# A minibinder on a ParB/Sulfiredoxin domain, substitution by substitution

The surface this minibinder covers on its target, a ParB/Sulfiredoxin domain-containing protein from Pseudomonadota, draws on both ends of the chain shown here. A loop and a strand come from near the beginning, a loop and a short helix from the end, and a tyrosine from the middle. The 79-residue binder meets them mainly with its strands and adjoining loops.

Target sequence: MLCALPVHFVRSDAILPNECHYPEHAASLAETLRREQLWRIPIVLECNSLAVMDGHHRLQAALQLKLAYVPCLLLGYGDVEVIATREGYLVTPQEIVRRARAQDLYPPKTTRHRFPSALPTCNVSVCLL

Starting binder sequence: MNHNKDRAGLVISDASIGKEERFFVTIFYKVEPVAERERISRKELLKLVKEHKKKHPKILLAVAGQKKKEDKLLKELEQ

Computed backbone of the complex, before any changes:
């Protein structure tokens, strides 16, 4: 169960996106985070590379707010399915990690990850980040 | 609002499996995680929280995991 995993705090500048984001969506999330002062859902990362599995827009919101750390879950792809949601792109765990490390980003909304259970909440005060 | 740079916090992940209670704790000073404690028991968690509350009476506490269990644990720790 994902809710039994510890929440780790990872430097925002060490997290590797692999998919482009929509700037307006990231700005909207940043405004919500600023207003509510709570980080509710951890970003999900591949444990070795720190490639993003879930939370690309939350990562950008964290960067806009200049947060030094982000609450994260660290997973391997053994428990996670991923599929392409945009035609013409190879989407596999290996290709995601390759793109993350090379900063060769997919277009937005190219990947979809399916986790073995619902993501836990963490409700971390933003003032700690 | 409160000054972030003077804040201390404990973020507690309830990483229990079945009936085996396990907690992972991140200790924050000045918006920086400075230490972690892995696989600590409830008894050790209560001691850790008590010690840090003595040093930082306004320490922020957060519990991640299952909401109802989180709320009960947080209430106990804030005593």
């Amino acid at each position: 169960m994902l809710c039994a995993l510890p929440v780790h705090f990872v430097r925002s500048d060490a997290i590797l996106p692999n998919e482009c984001h929509y700037p307006e969506h990231a700005a909207s999330l940043a405004e919500t985070l600023r207003r509510e002062q709570l980080w509710r859902i951890p970003i999900v990362l591949e444990c070795n590379s720190l490639a993003v599995m879930d939370g690309h827009h939350r990562l950008q919101a964290a960067l806009q707010l200049k947060l030094a750390y982000v609450p994260c879950l660290l997973l391997g792809y053994g428990d996670v399915e991923v599929i392409a949601t945009r035609e013409g792109y190879l989407v596999t765990p290996q290709e995601i990690v390759r793109r993350a490390r090379a900063q060769d980003l997919y277009p937005p909304k190219t990947t979809r990850h399916r986790f073995p259970s619902a993501l836990p909440t963490c409700n971390v005060s933003v003032c700690l980040l | 609002m409160n000054h972030n740079k003077d804040r201390a916090g404990l973020v507690i992940s309830d990483a229990s499996i079945g009936k085996e209670e396990r907690f992972f704790v991140t200790i924050f000073y000045k918006v920086e995680p400075v230490a972690e404690r892995e696989r600590i028991s409830r008894k050790e968690l209560l001691k850790l929280v008590k010690e840090h509350k003595k040093k930082h009476p306004k320490i922020l506490l957060a519990v991640a995991g299952q909401k109802k269990k989180e709320d009960k644990l947080l209430k106990e720790l804030e005593q």

Every structure and binding effect described here is predicted by computation, with nothing measured. The candidates form a ranked series in which each is made from, and compared with, the best design so far, called the reference. Substitutions are always in the binder.

## Around the target's last helix and Tyr69

What happens when the starting design takes Ala8→Ile, Val31→Ile and Gln66→Arg together? Computed binding goes down sharply. In the reference, binder Val31 rests on target Leu128, binder Ala8 grazes that leucine, and binder Gln66 lies against target Cys3. All three replacements are larger, so crowding is possible, but the candidate has no reliable placement in which to check.

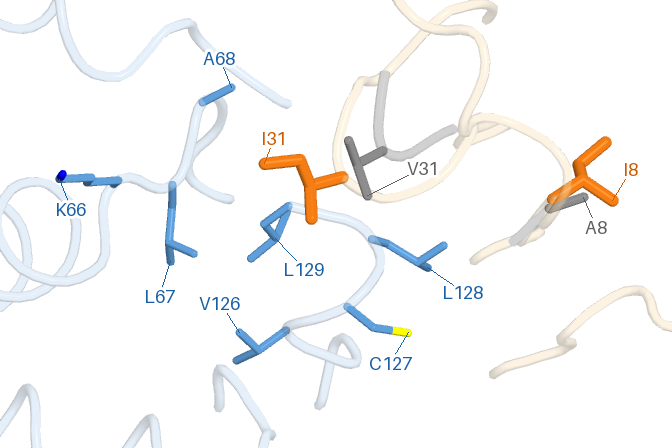
Val31→Ile and Ala8→Ile overlaid on the reference pose near target Leu67, Cys127 and Leu128, with old side chains gray, new ones orange and target residues blue. Each close-up shows one of several predicted models, with close polar atoms joined by dashes; only those that persist from model to model count as bonds in the text.

How does the combination of Phe24→Asp, Val31→Gly and Arg37→Ile fare? It scores far below the reference, and its position on the target is uncertain. Binder Phe24 covers target Pro6 and His8, binder Val31 meets target Leu128, and binder Arg37 has no lasting partner. A carboxylate may be a poor neighbor for the nonpolar proline ring, though no single substitution can be blamed.

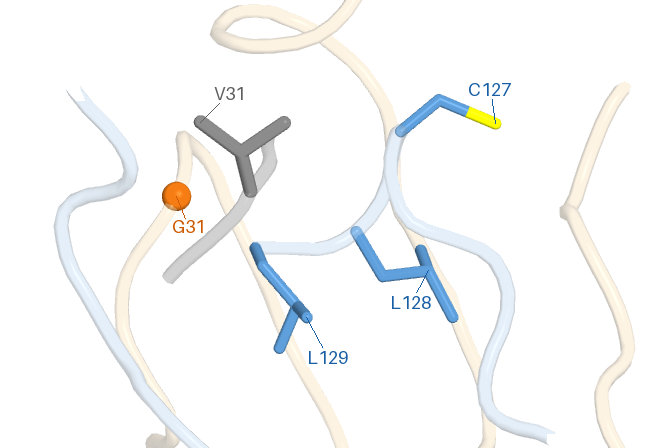
Val31→Gly beside target Cys127, Leu128 and Leu129.

What does Pro33→Tyr do alone? It is predicted to destabilize the complex greatly. The binder's proline sits against target Tyr69, a common pairing of a compact ring with an aromatic face. Tyrosine is bulkier and leaves the backbone freer, and either difference might explain why no convincing bound arrangement emerges.

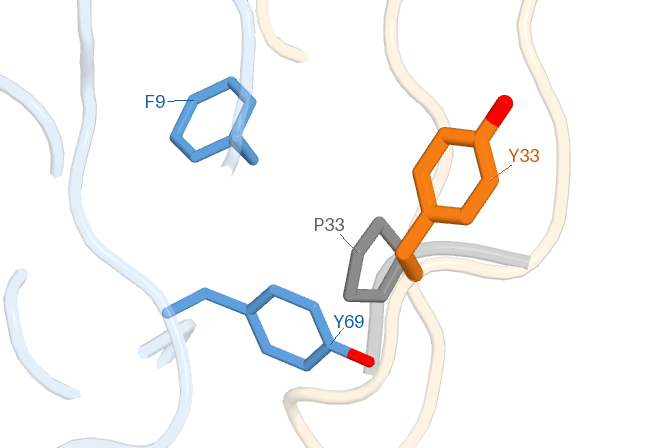
Pro33→Tyr overlaid on the reference pose, with target Phe9 and Tyr69.

## The target's loops and the binder's strands

How does a charge reversal, Glu70→Lys, affect the design? Predicted binding is severely reduced. Glu70, in the binder's second helix, only brushes target Thr121, yet the lysine version cannot be placed with confidence. So slight a contact does not explain the result.

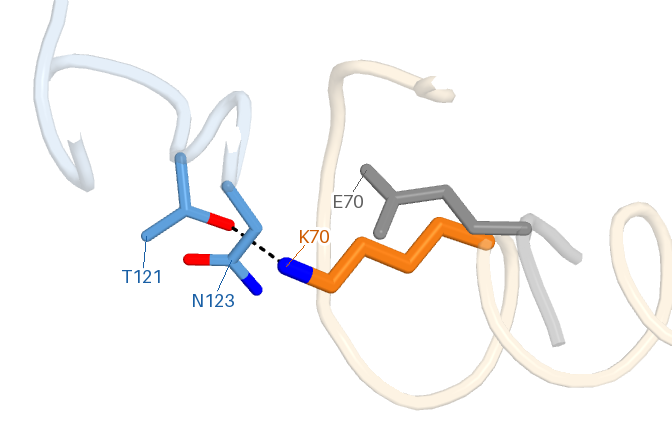
Glu70→Lys near target Thr121 and Asn123.

What comes of pairing Ala15→Arg with Leu60→Ile? The candidate is predicted to bind more weakly. Binder Ala15 lies in a loop just within reach of target Ala4, while Leu60, on the binder's fourth strand, leans on target Leu128. The new contacts are uncertain. Arginine brings charge to a nonpolar patch and isoleucine moves a branch toward the backbone, so either could contribute.

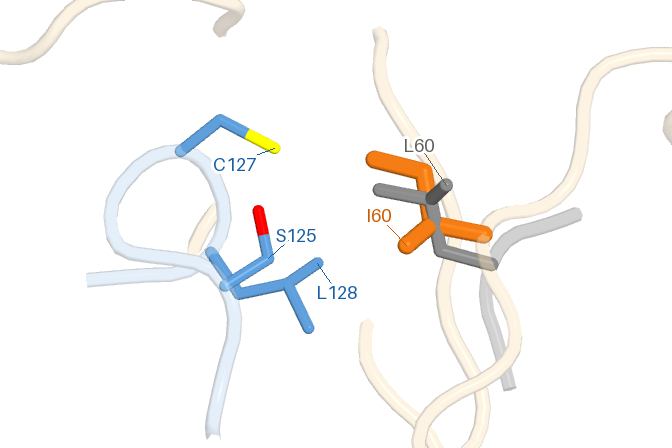
Leu60→Ile with target Ser125, Cys127 and Leu128.

What if one side chain shrinks and another grows, as in Val11→Ala with Ala64→Leu? Computed binding goes down, leaving no dependable model of the complex. Val11, on the binder's first strand, touches target Phe9 and Val124, and binder Ala64 fits against target Cys122. The pair may open a gap at one site while overfilling the other.

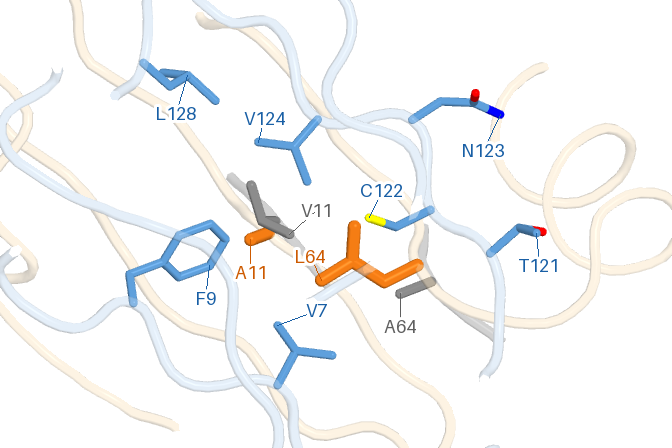
Ala64→Leu and Val11→Ala among target Phe9, Cys122 and Val124.

Where do Ser16→Tyr, Phe28→Tyr and Pro33→Ala leave the binder? It scores far below the reference, which is still the starting design. There, binder Ser16 skims target Ala4, binder Phe28 contacts target Phe9 and Leu128, and binder Pro33 meets target Tyr69. Burying a hydroxyl at position 28 or losing the proline ring could be costly, but the candidate's geometry is too uncertain to tell.

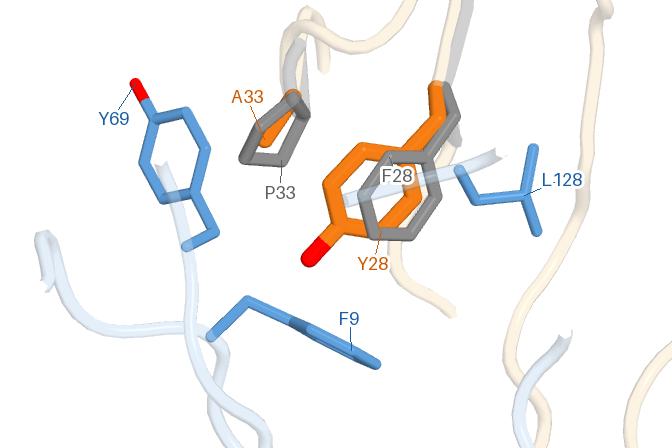
Phe28→Tyr and Pro33→Ala overlaid on the reference pose, with target Phe9, Tyr69 and Leu128.

What is the effect of Ala15→Leu by itself? Predicted binding is greatly improved, and this candidate becomes the reference. Where alanine hardly reaches target Ala4, leucine lies across target Ala4, Leu5 and Pro6. Binder Met1 also gains a contact with target Leu65. The likely explanation is that the longer hydrocarbon side chain buries a nonpolar stretch of loop that a methyl group leaves uncovered.

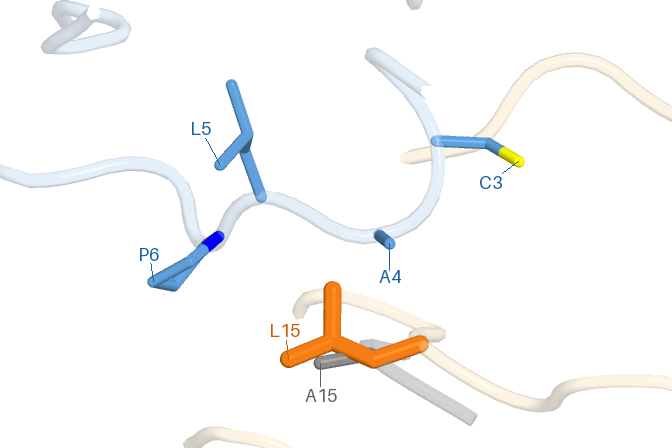
Ala15→Leu alongside target Cys3, Ala4, Leu5 and Pro6.

With Leu15 carried forward, how does the binder respond to Phe24→Gly and Phe28→His? Computed binding falls steeply, and no trustworthy placement remains. These two rings on the binder's second strand cover target Pro6, His8, Phe9 and Leu128 between them. Deleting one and making the other smaller and more polar probably sacrifices too much hydrophobic packing.

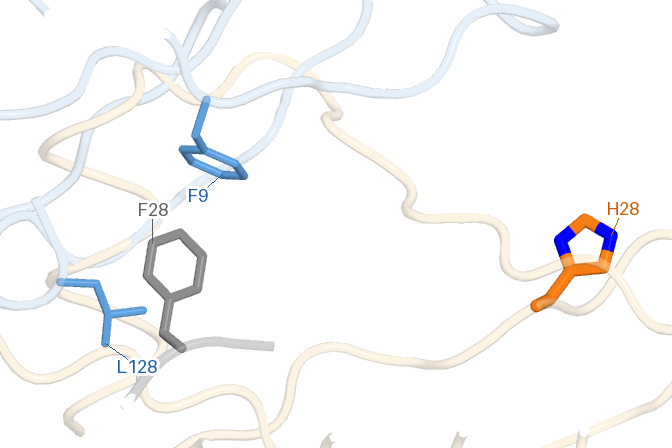
Phe28→His overlaid on the reference pose near target Phe9 and Leu128.

What about the loop substitutions Asn2→Arg, Arg7→Lys and Gly65→Asp? Together they are predicted to destabilize the complex severely. Binder Asn2 and Arg7 make only glancing contact with target Cys127 in this reference, but binder Gly65 forms a backbone-to-backbone hydrogen bond with target Thr121. Glycine may allow a backbone shape that this bond needs, although the candidate offers no reliable structure to confirm it.

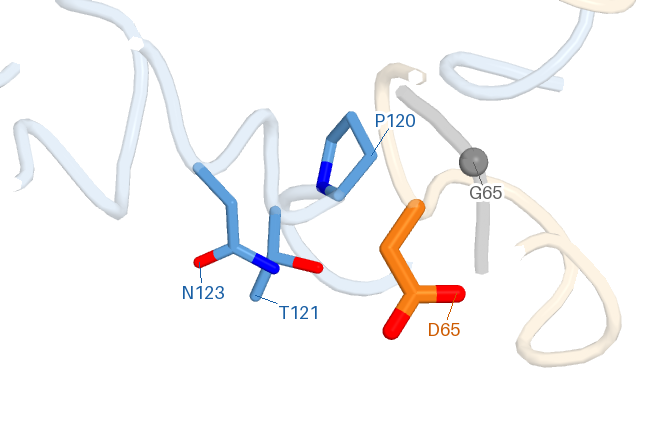
Gly65→Asp next to target Pro120, Thr121 and Asn123.

How do the aromatic substitutions Asn2→Phe and Leu15→Tyr compare with the reference? Predicted binding is essentially unchanged, and neither is kept. Binder Tyr15 covers the same target residues as leucine, suggesting that either can do this job, while binder Phe2 has no stable contact. Binder Ser13 gains packing with target Val7, binder Ile17 reaches target Ala4, and binder Arg22 hydrogen-bonds to that alanine's backbone. Meanwhile, binder Met1 leaves target Leu65.

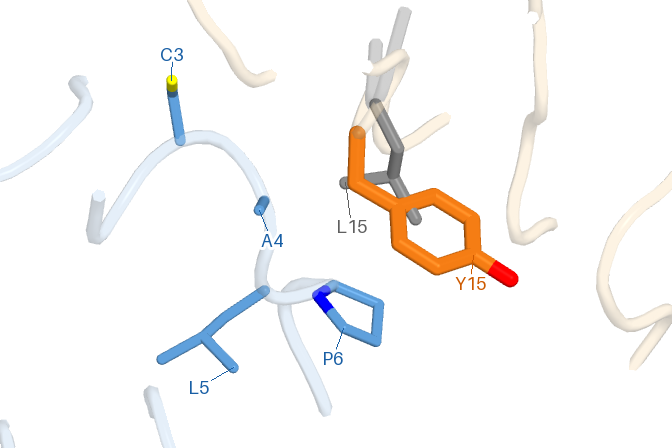
Leu15→Tyr with target Cys3, Ala4, Leu5 and Pro6.

What does Leu60→Phe do on the binder's fourth strand? The candidate scores below the reference. The ring keeps leucine's contact with target Leu128 and adds target Val124 and Ser125, while binder Met1 picks up target Val126. These gains do not account for the decline; the larger ring may simply fit less comfortably.

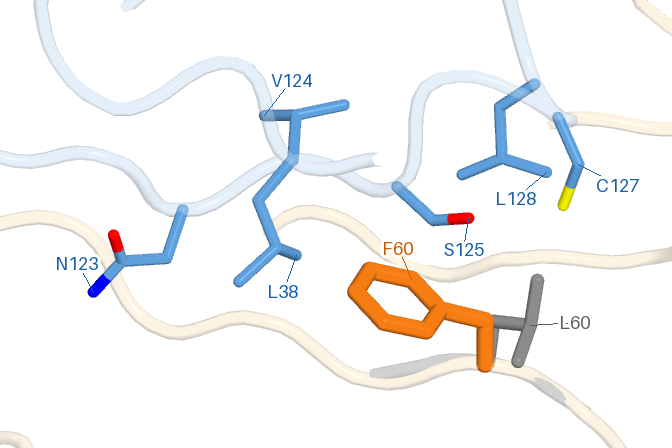
Leu60→Phe near target Val124, Ser125 and Leu128.

## Beside the target's Pro6 and His8

What follows from combining Phe24→His, Val31→Gly and Glu36→Lys? The candidate is predicted to bind more tightly, and all three enter the reference. Binder His24 retains target Pro6 but loses target His8, binder Gly31 only grazes target Tyr69 and Leu128, and binder Lys36 gives up glutamate's faint contact with target His8. Binder Met1 and Leu15 also lose their packing with target Leu65 and Ala4, respectively.

The contacts leave this gain unexplained, and no one substitution can take the credit. Glycine is evidently tolerated at binder position 31 here, which casts more suspicion on Phe24→Asp in the earlier combination.

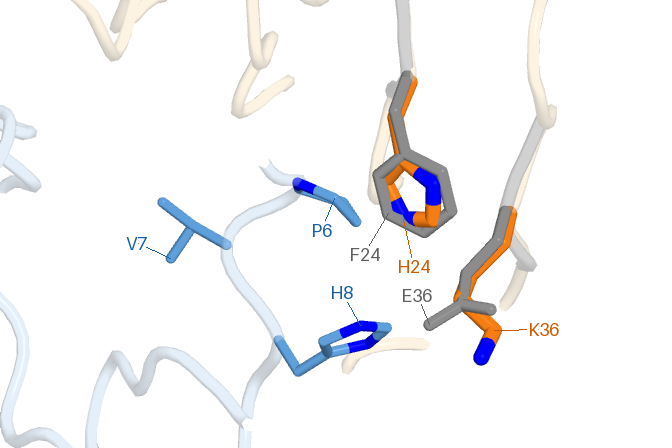
Phe24→His and Glu36→Lys beside target Pro6, Val7 and His8.

On this new reference, what does His24→Tyr change? Computed binding stays about level, so histidine remains. Tyrosine keeps the packing against target Pro6 and adds a hydrogen bond to target His8, and binder Met1 regains target Leu65. The new hydrogen bond may merely replace those its partners would otherwise make with water.

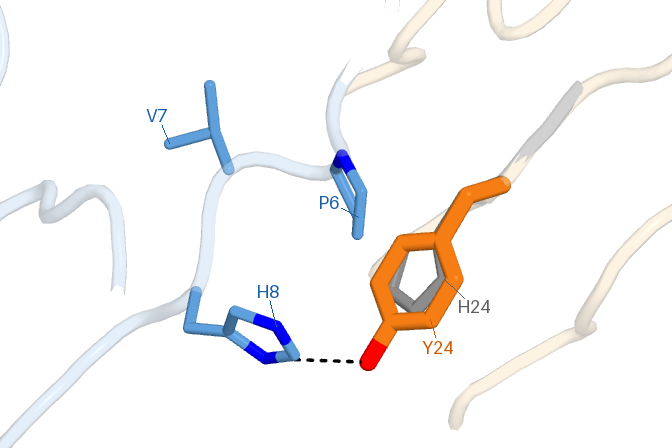
His24→Tyr with target Pro6, Val7 and His8.

How do Ser13→Phe and Pro33→Arg fare together? Predicted binding is drastically reduced, and the bound arrangement becomes uncertain. Binder Ser13 tucks against target Pro6 and hydrogen-bonds to the backbone of target Val7. A phenylalanine side chain needs much more room and has no hydroxyl to offer. Arginine also removes the proline ring from target Tyr69, so both substitutions are plausible causes.

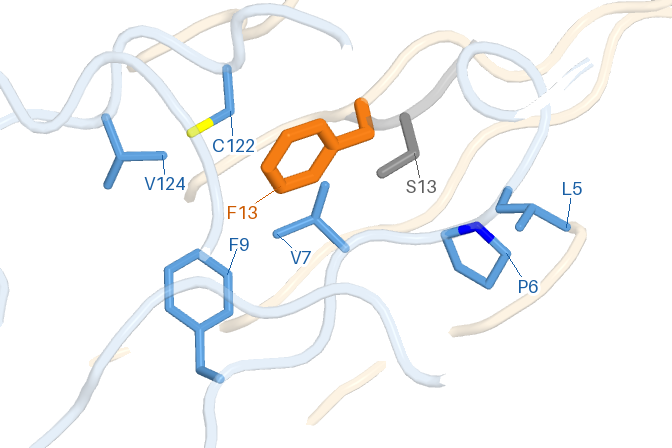
Ser13→Phe among target Pro6, Val7, Phe9 and Cys122.

What happens when His24→Tyr comes with Gln66→Glu? Computed binding goes up, and the pair is carried forward. Binder Tyr24 rests on target Pro6 as histidine does, while binder Glu66 touches target Cys3 more lightly than glutamine. Because the tyrosine alone makes little difference, the gain points to Glu66, at least in its company. The contacts do not show why.

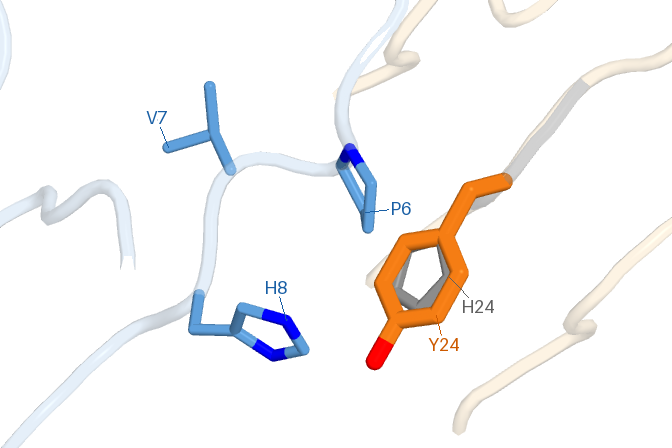
His24→Tyr in the paired candidate, near target Pro6, Val7 and His8.

## Facing the target's Val124

Where does the trio of Val11→Met, Gly31→Val and Glu66→Leu rank? It scores far below the reference and yields no credible placement. Binder Val11 sits against target Phe9 and Val124, where a longer methionine may not fit. Binder Gly31 and Glu66 make only light contacts, but each arrived in an improved candidate, so replacing them could matter too.

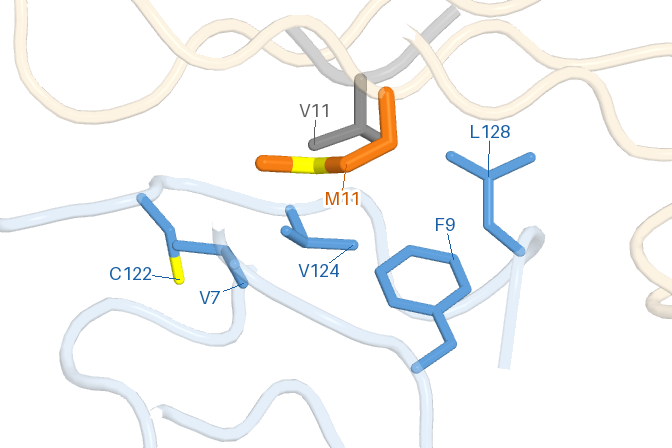
Val11→Met with target Val7, Phe9, Val124 and Leu128.

What results from Arg7→Lys with Ala62→Met? The candidate is predicted to bind far more weakly. Binder Lys7 keeps arginine's contact with target Cys127. Binder Ala62 lightly touches target Cys122, Asn123 and Val124, whereas methionine presses against target Val124, Ser125 and Leu128. Binder Val11 loses target Val124 in the process, suggesting that the methionine disrupts a neighbor's packing, though it is not tested alone.

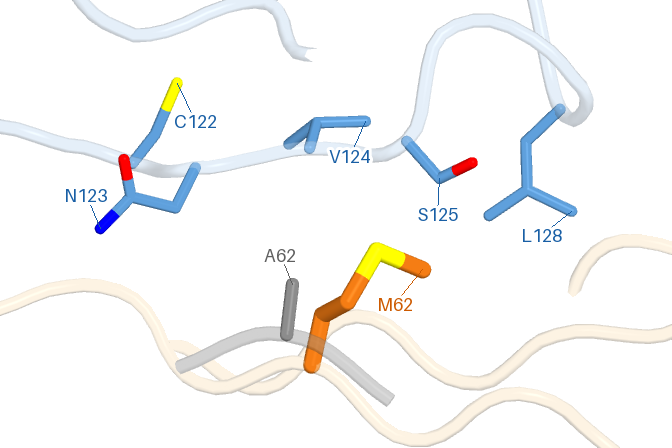
Ala62→Met beside target Cys122, Val124, Ser125 and Leu128.

## The interface as a whole

The best design of the series is the one that takes His24→Tyr with Gln66→Glu. Relative to the start, it carries Ala15→Leu, Phe24→Tyr, Val31→Gly, Glu36→Lys and Gln66→Glu. It scores far above the starting design, and its interface is predicted with confidence.

Final binder sequence: MNHNKDRAGLVISDLSIGKEERFYVTIFYKGEPVAKRERISRKELLKLVKEHKKKHPKILLAVAGEKKKEDKLLKELEQ

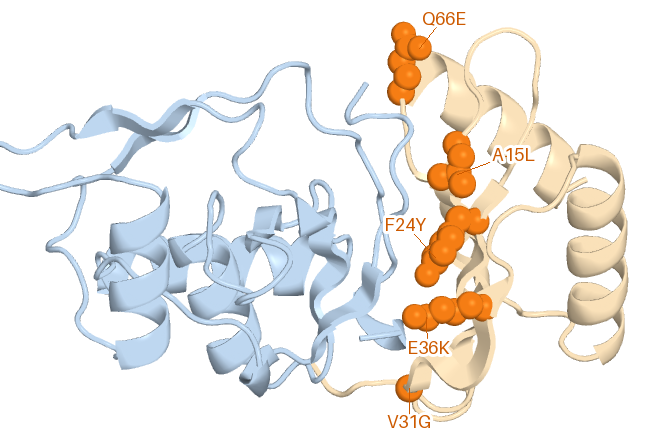
The whole final complex, with the target pale blue, the binder pale orange and side chains that differ from the start as orange spheres.

The predictions favor a closely fitted, mostly nonpolar face. Binder Val11, Thr26, Phe28 and Leu60 together cover target Phe9, Val124 and Leu128. Around them, binder Ala64 meets target Cys122, binder Arg7 meets target Cys127, and binder Glu32 and Pro33 hold target Tyr69. The binder's small Ser13 and Gly65 supply hydrogen bonds to the backbone of target Val7 and Thr121.

The clearest predicted gain comes from a sizable hydrophobic side chain at binder position 15, over target Leu5 and Pro6. Leucine serves, and tyrosine appears comparable. Binder position 24 seems to want a ring against target Pro6, whether phenylalanine, histidine or tyrosine, and glutamate is favored at binder position 66 alongside Tyr24.

The predictions argue against tyrosine at binder position 33, phenylalanine at 60 and lysine at 70. With less certainty, since those substitutions come in groups, they also discourage resizing binder Val11, making Phe28 more polar, or enlarging Ser13, Ala62, Ala64 or Gly65. Overall, they favor covering the target's nonpolar loop around Pro6 while keeping extra bulk away from target Val124.